# Mutations in a minibinder against a NUDIX hydrolase

The target is a NUDIX hydrolase from Acidobacteriota.

Target sequence: MKRDYPDRPLLGVGAVIVRNEQVLVVRRANPPLKGEWSIPGGLVETGETTREALVREIREETGLTVEPVEFIEVFERILHDADSRVQYHFVVIDYLCRIISGESCPGSDVSEMRWATFDDLQILGITPETRGVIRKGLNAAKKSTAFRTRS

Starting binder: SLVNKKIIVRNLKNMLENAEDAKKISDPQEKRELINSVVFFHEQAQLYVSDEELKKYLKKEYDELIKELRQ

The two are predicted to dock like this:
Amino acid sequence: MKRDYPDRPLLGVGAVIVRNEQVLVVRRANPPLKGEWSIPGGLVETGETTREALVREIREETGLTVEPVEFIEVFERILHDADSRVQYHFVVIDYLCRIISGESCPGSDVSEMRWATFDDLQILGITPETRGVIRKGLNAAKKSTAFRTRS
Amino acid sequence: SLVNKKIIVRNLKNMLENAEDAKKISDPQEKRELINSVVFFHEQAQLYVSDEELKKYLKKEYDELIKELRQ
């Protein structure tokens, strides 16, 4: 699938994975935006639900099996090139996730992984928009029965 | 501020790493995507630079880099 200068917006998914009031963040190993820190995720493939895509992408990128437990929001990312043309257009469905199994290990498409507190995110260069999604996910985790009943 | 300086440096480092990769790549689409990342990280760094002379200097260096990459 062509990702830059697409004929249509591309549908993606993102995971706010919470453990001990920390969130899993990853550094991109490949274009687009190689080197950027963000939450893990990727594109939805034809024939997948968004939840299926999320579980697949997180397993591929991190080695973790996760359960999407709550929708957070639709996050839109529109990036322009130097000539002000739309270079990338992603519509991303973000979910709060809990870990079912596995140990985090960088897989394909990520070069590094970190468990980060909210305060660590700015130093990593995570955008204000992505920090907003993470805040909502951390707050939702505090209220979620899936996290509160499994201490 | 020290936080802003760290963010600037991180973005400039990412910019330069993508530029070095772009110099090595022959595939047109892959090269284009790496050059586009250079654009992005330059813009992110510029958001945190408050000194106007530094902004101008970084813009000049960036313009030269982009010209080189597009040859």

Binding was never measured: all structures and outcomes here come from computational prediction.

## E33Y/N36E

What does E33Y/N36E, in the binder's second helix, do to the starting design?

It is expected to hurt. In the starting design, binder Glu33 forms a salt bridge with target Arg3 and rests against Pro31, while binder Asn36 touches target Gln87. The candidate cannot be placed reliably, so its contacts are unknown, though losing the charge pair is a plausible cost. The start remains the working design.

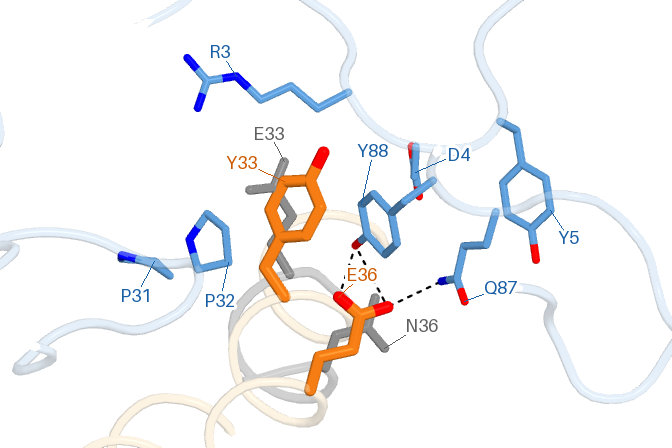
E33Y/N36E, with old side chains in gray, new ones in orange and target residues, including Arg3, Pro31 and Gln87, in blue. The close-ups each come from a single predicted structure, whose polar contacts are dashed; the description keeps to bonds found in a majority of the models.

## R10M/N18Y

How does R10M/N18Y, in the first helix, fare?

This pair is expected to hurt badly. Binder Arg10 and Asn18 hydrogen-bond to the target backbone at Ile123 and Lys34, respectively. No dependable pose emerges, but methionine cannot donate arginine's bond, and tyrosine may be too long to replace asparagine.

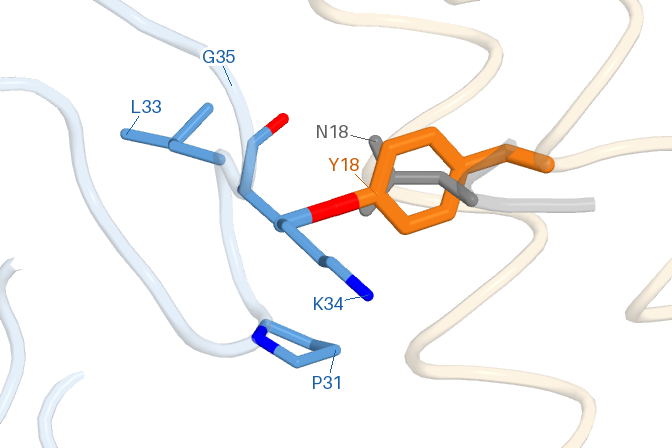
N18Y beside target Leu33, Lys34 and Gly35.

## E17W/E33R

What follows from E17W/E33R, one mutation in each helix?

Together they are expected to hurt greatly. Both glutamates form salt bridges, binder Glu17 with target Arg27 and binder Glu33 with target Arg3. The candidate's placement is uncertain, although an arginine at position 33 could repel its predecessor's partner.

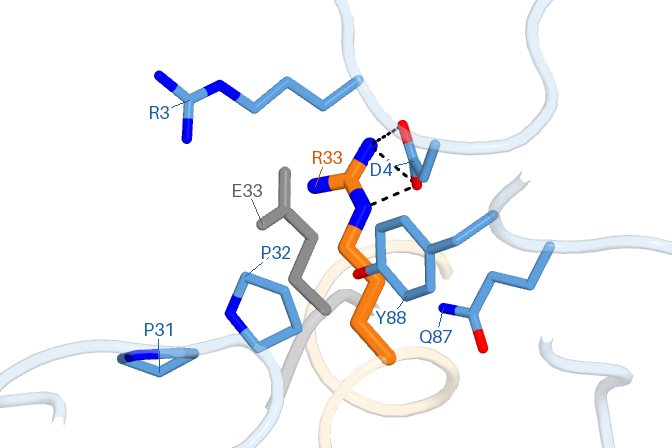
E33R near target Arg3, Asp4 and Pro31.

## E17F/E43Q

Does replacing two glutamates through E17F/E43Q help or hurt?

It is expected to help, and this candidate becomes the working design. Binder Phe17 gives up the salt bridge to target Arg27, and position 43, in the second helix, has no lasting contact before or after.

The gains appear elsewhere. The backbone of binder Arg32 bonds to target Gln87, while binder Asn36 bonds to the backbone of target His80 and meets Tyr88. The second helix may settle better, but neither mutation can be credited alone.

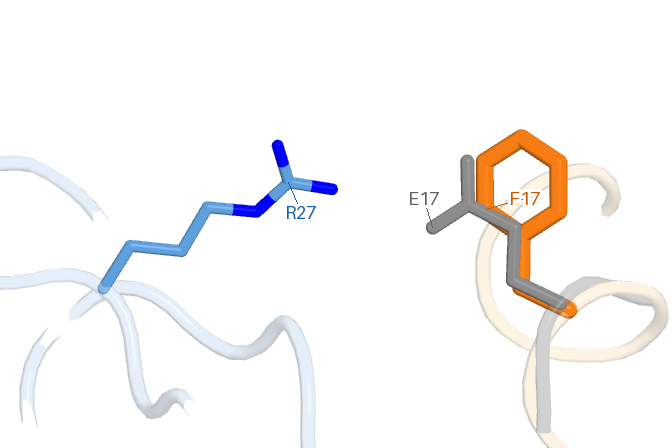
E17F next to target Arg27.

## E33A/S37L

What happens when E33A/S37L makes the second helix less polar?

The change is expected to hurt severely, and leaves no trustworthy pose. Binder Glu33 pairs with target Arg3 and now also hydrogen-bonds to Tyr88, while binder Ser37 bonds to the backbone of target Leu33. Neither new side chain can make these bonds, and leucine may crowd the backbone.

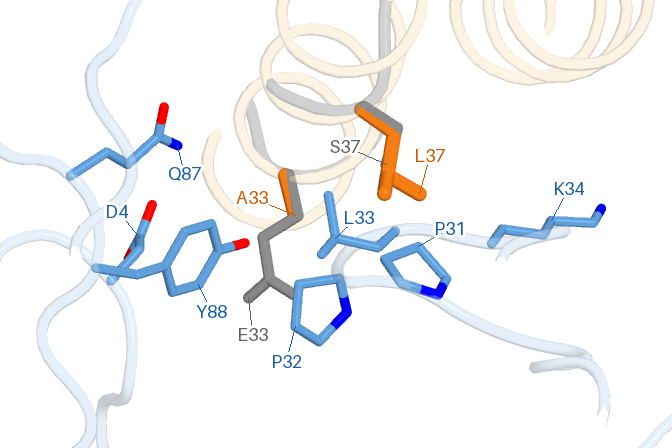
E33A/S37L laid onto the earlier design's pose, near target Pro31, Leu33 and Tyr88.

## I7H/D21E

How does the first helix take I7H/D21E?

These mutations are expected to hurt a great deal. Binder Ile7 lies against target Gln122, and binder Asp21 pairs with target Lys34. Histidine adds a polar ring and glutamate lengthens the acid, but without a reliable pose the cause stays open.

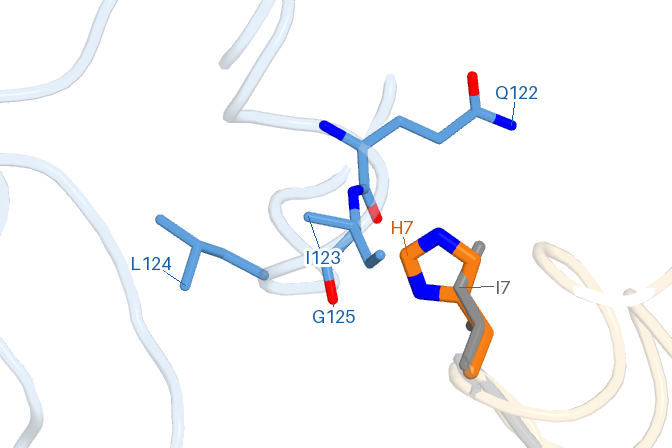
I7H overlaid on the earlier design's pose, beside target Gln122 and Ile123.

## N11H

What does N11H do by itself in the first helix?

It is expected to help greatly, and joins the working design. Binder Asn11 has no stable partner, whereas His11 lies against target Gly125. Glycine leaves its backbone accessible, which probably suits a flat ring.

The second helix also adjusts. Binder Asn36 gains hydrogen bonds to target Asp4 and Tyr88, and binder Gln43 gains one to the backbone of target His80, while binder Arg32 loses its bond to target Gln87.

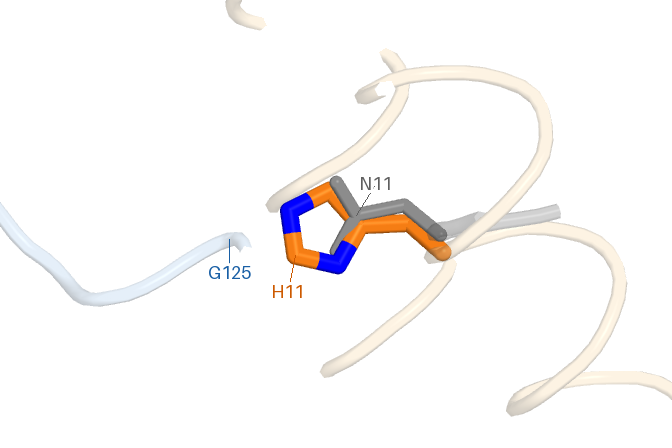
N11H beside target Gly125.

## R32D/N36F

Where does R32D/N36F, in the second helix, leave the design?

It is expected to hurt considerably. Binder Arg32 forms a salt bridge with target Asp4, whereas Asp32 only grazes target Gln87. Binder Phe36 trades asparagine's hydrogen bonds for broad packing that includes target Leu33, Leu79 and Tyr88. That packing apparently cannot offset the combined polar losses.

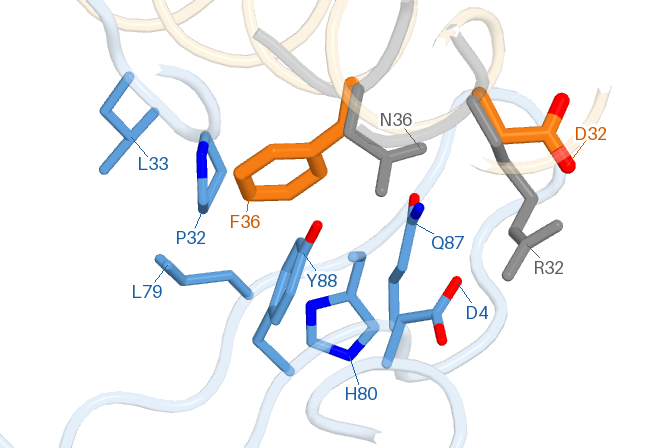
R32D/N36F among target Asp4, Leu79, Gln87 and Tyr88.

## F17E/N36F

What if the same phenylalanine comes with a restored glutamate, as F17E/N36F?

This time little change is expected, and the working design stays. Binder Glu17 only brushes target Arg27, and binder Phe36 again exchanges hydrogen bonds for packing around target Leu79 and Tyr88. The ring therefore seems tolerable, which points to R32D as the previous candidate's likelier liability.

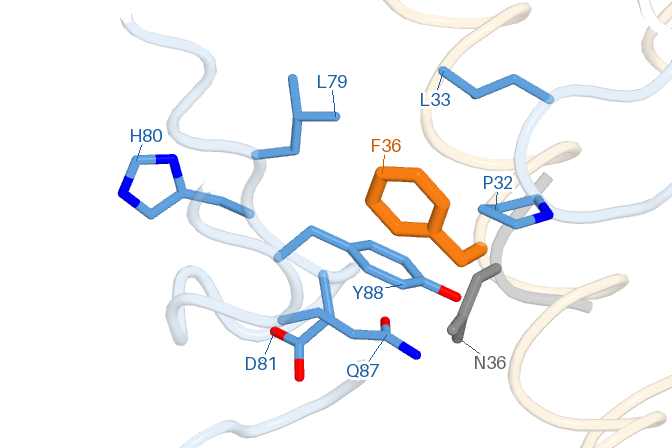
N36F with target Leu33, Leu79, His80 and Tyr88.

## F41L

Does F41L, a swap between hydrophobic residues in the second helix, matter?

Yes, it is expected to hurt sharply. Binder Phe41 spans target Leu33, Lys34 and Glu36, and with leucine there the binder has no reliable placement. The smaller, branched side chain probably cannot cover this stretch as the ring does.

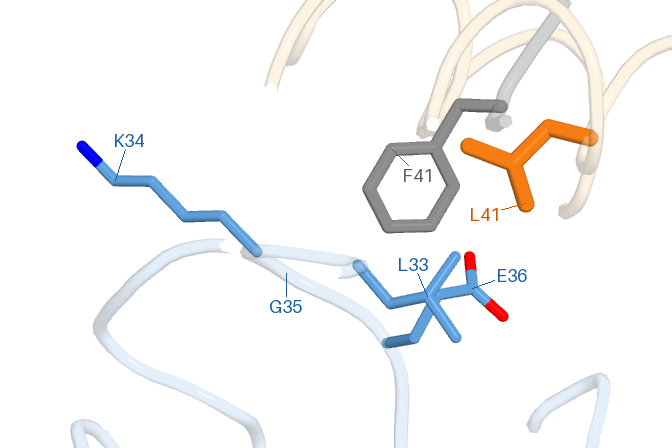
F41L beside target Leu33, Lys34, Gly35 and Glu36.

## E33W/S37M

How do the larger side chains of E33W/S37M fare in the second helix?

They are expected to hurt badly, and the pose is unresolved. The mutations remove the acid that pairs with target Arg3 and the hydroxyl that bonds to the backbone of target Leu33. Since E33A/S37L fares similarly, lost polar bonds seem a better explanation than bulk alone.

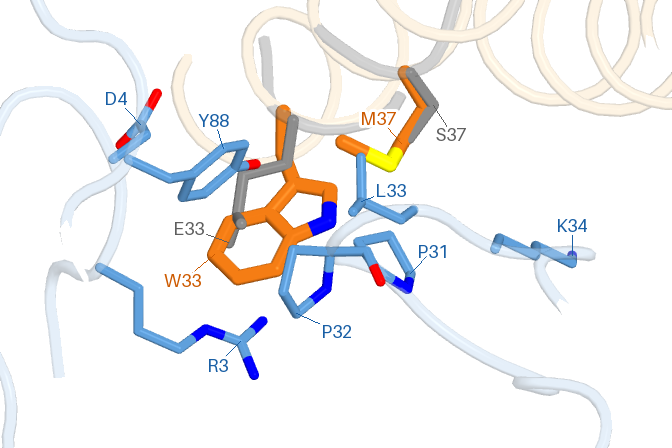
E33W/S37M placed on the earlier design's pose, near target Arg3, Leu33 and Tyr88.

## I7V/L34F

What comes of I7V/L34F, which trims a side chain in the first helix and enlarges one in the second?

The pair is expected to help, and both mutations enter the working design. Binder Val7 touches target Ile123, whereas Ile7 touches Gln122. Binder Phe34 keeps leucine's contact with target Pro31. Aromatic rings often stack well on proline, and valine suits a nonpolar neighbor, so either could contribute.

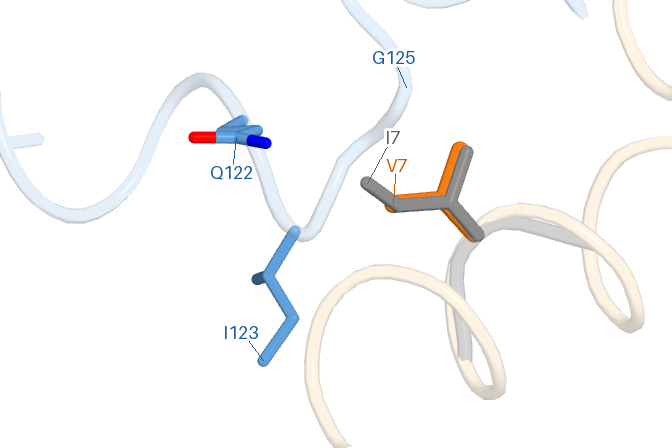
I7V near target Gln122, Ile123 and Gly125.

## R10M/R32P

What is the effect of R10M/R32P, which removes an arginine from each helix?

Removing both is expected to hurt. Binder Met10 lies against target Leu124 and Gly125 but lacks arginine's bond to the Ile123 backbone. Binder Pro32 gives up the salt bridge to target Asp4, although its backbone bonds to Gln87. Binder Asn36 also loses its bonds to target Asp4 and Tyr88, so the new contacts appear to be inadequate compensation.

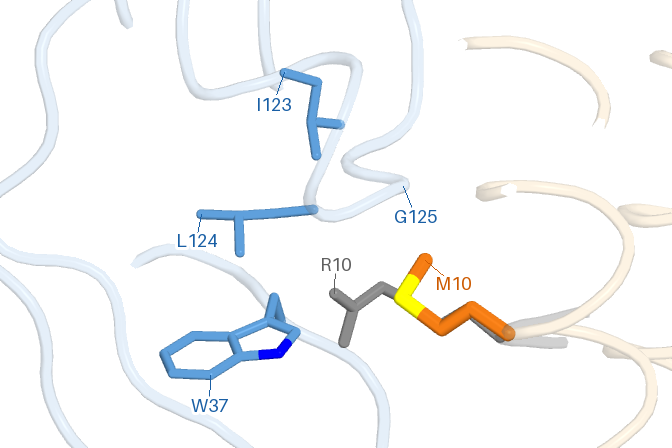
R10M among target Trp37, Ile123, Leu124 and Gly125.

## R10E/N18G

How does R10E/N18G, in the first helix, compare with the working design?

It is expected to hurt severely, with no credible pose. Neither replacement can reproduce the side-chain bonds from binder Arg10 and Asn18 to the target backbone at Ile123 and Lys34. Glycine may also loosen the helix.

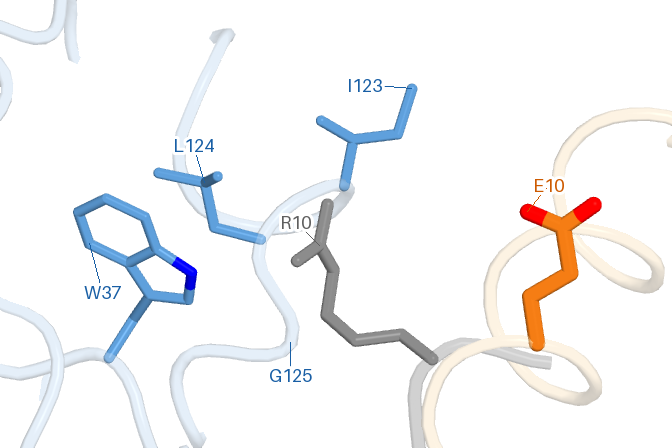
R10E superimposed on the earlier design's pose, near target Trp37, Ile123 and Leu124.

## D21E/F34D

What does D21E/F34D do, with an acidic replacement in each helix?

The candidate is expected to hurt the design. Binder Glu21 keeps the salt bridge to target Lys34, and binder Asp34 forms another with that lysine but gives up the ring's contact with target Pro31. A further acid on an already paired lysine may be worth less than the lost packing.

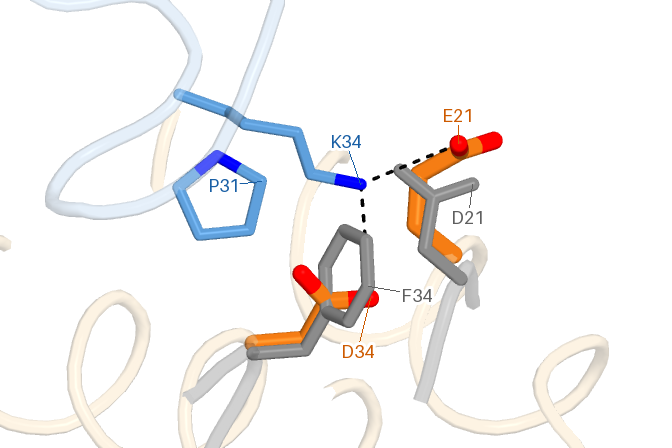
D21E/F34D beside target Pro31 and Lys34.

## K6D/F34I

How does K6D/F34I fare, reversing a charge in the first helix and removing a ring from the second?

It is expected to hurt greatly. Binder Lys6 leans on target Ile123, presumably through its long carbon chain, while Asp6 makes no persistent contact. Binder Ile34 still meets target Pro31, as Phe34 does. The visible loss is at position 6, though isoleucine may also fit less well.

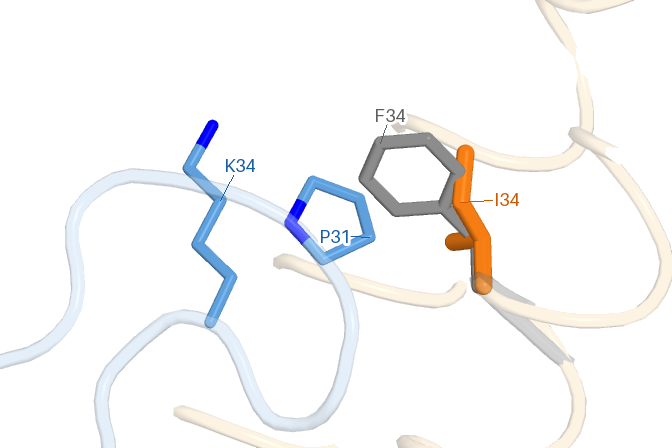
F34I next to target Pro31 and Lys34.

## What this target wants from a binder

The best design carries I7V/N11H/E17F/L34F/E43Q, which together are expected to help greatly relative to the start, and its interface is predicted with confidence.

Final binder: SLVNKKVIVRHLKNMLFNAEDAKKISDPQEKREFINSVVFFHQQAQLYVSDEELKKYLKKEYDELIKELRQ

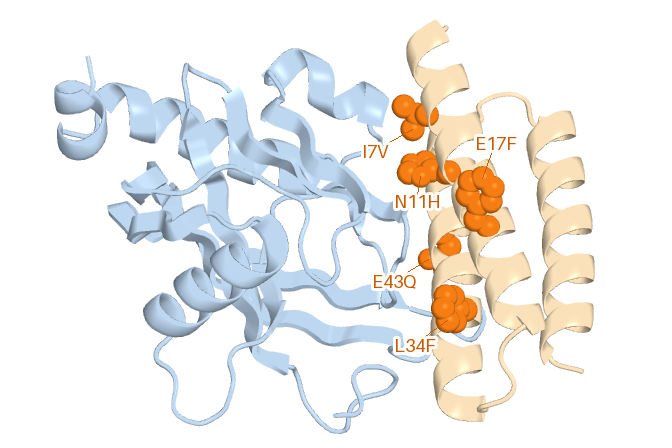
The whole final complex, with the target pale blue, the binder pale orange and side chains that differ from the start as orange spheres.

On the binder's first helix, the predictions favor packing against target Ile123 to Gly125: a long Lys6, a nonpolar Val7 and, most clearly, the ring of His11. Binder Arg10, Asn14 and Asn18 supply hydrogen bonds to the target backbone, and Asp21 pairs with target Lys34. Position 17 does not need its salt bridge.

On the second helix, they favor aromatic rings at position 41, across target Leu33 to Glu36, and probably at position 34, against target Pro31. Binder Arg32 and Glu33 complement target Asp4 and Arg3, while the small, polar Ser37 bonds to the target backbone. Position 36 seems to accept either hydrogen bonding or aromatic packing.

The predictions argue against shrinking binder Phe41 to leucine. On the evidence of paired mutations, they also disfavor reversing the charge at binder positions 6, 10, 32 or 33, and removing the side chains at 10, 18 and 37 that bond to the target backbone.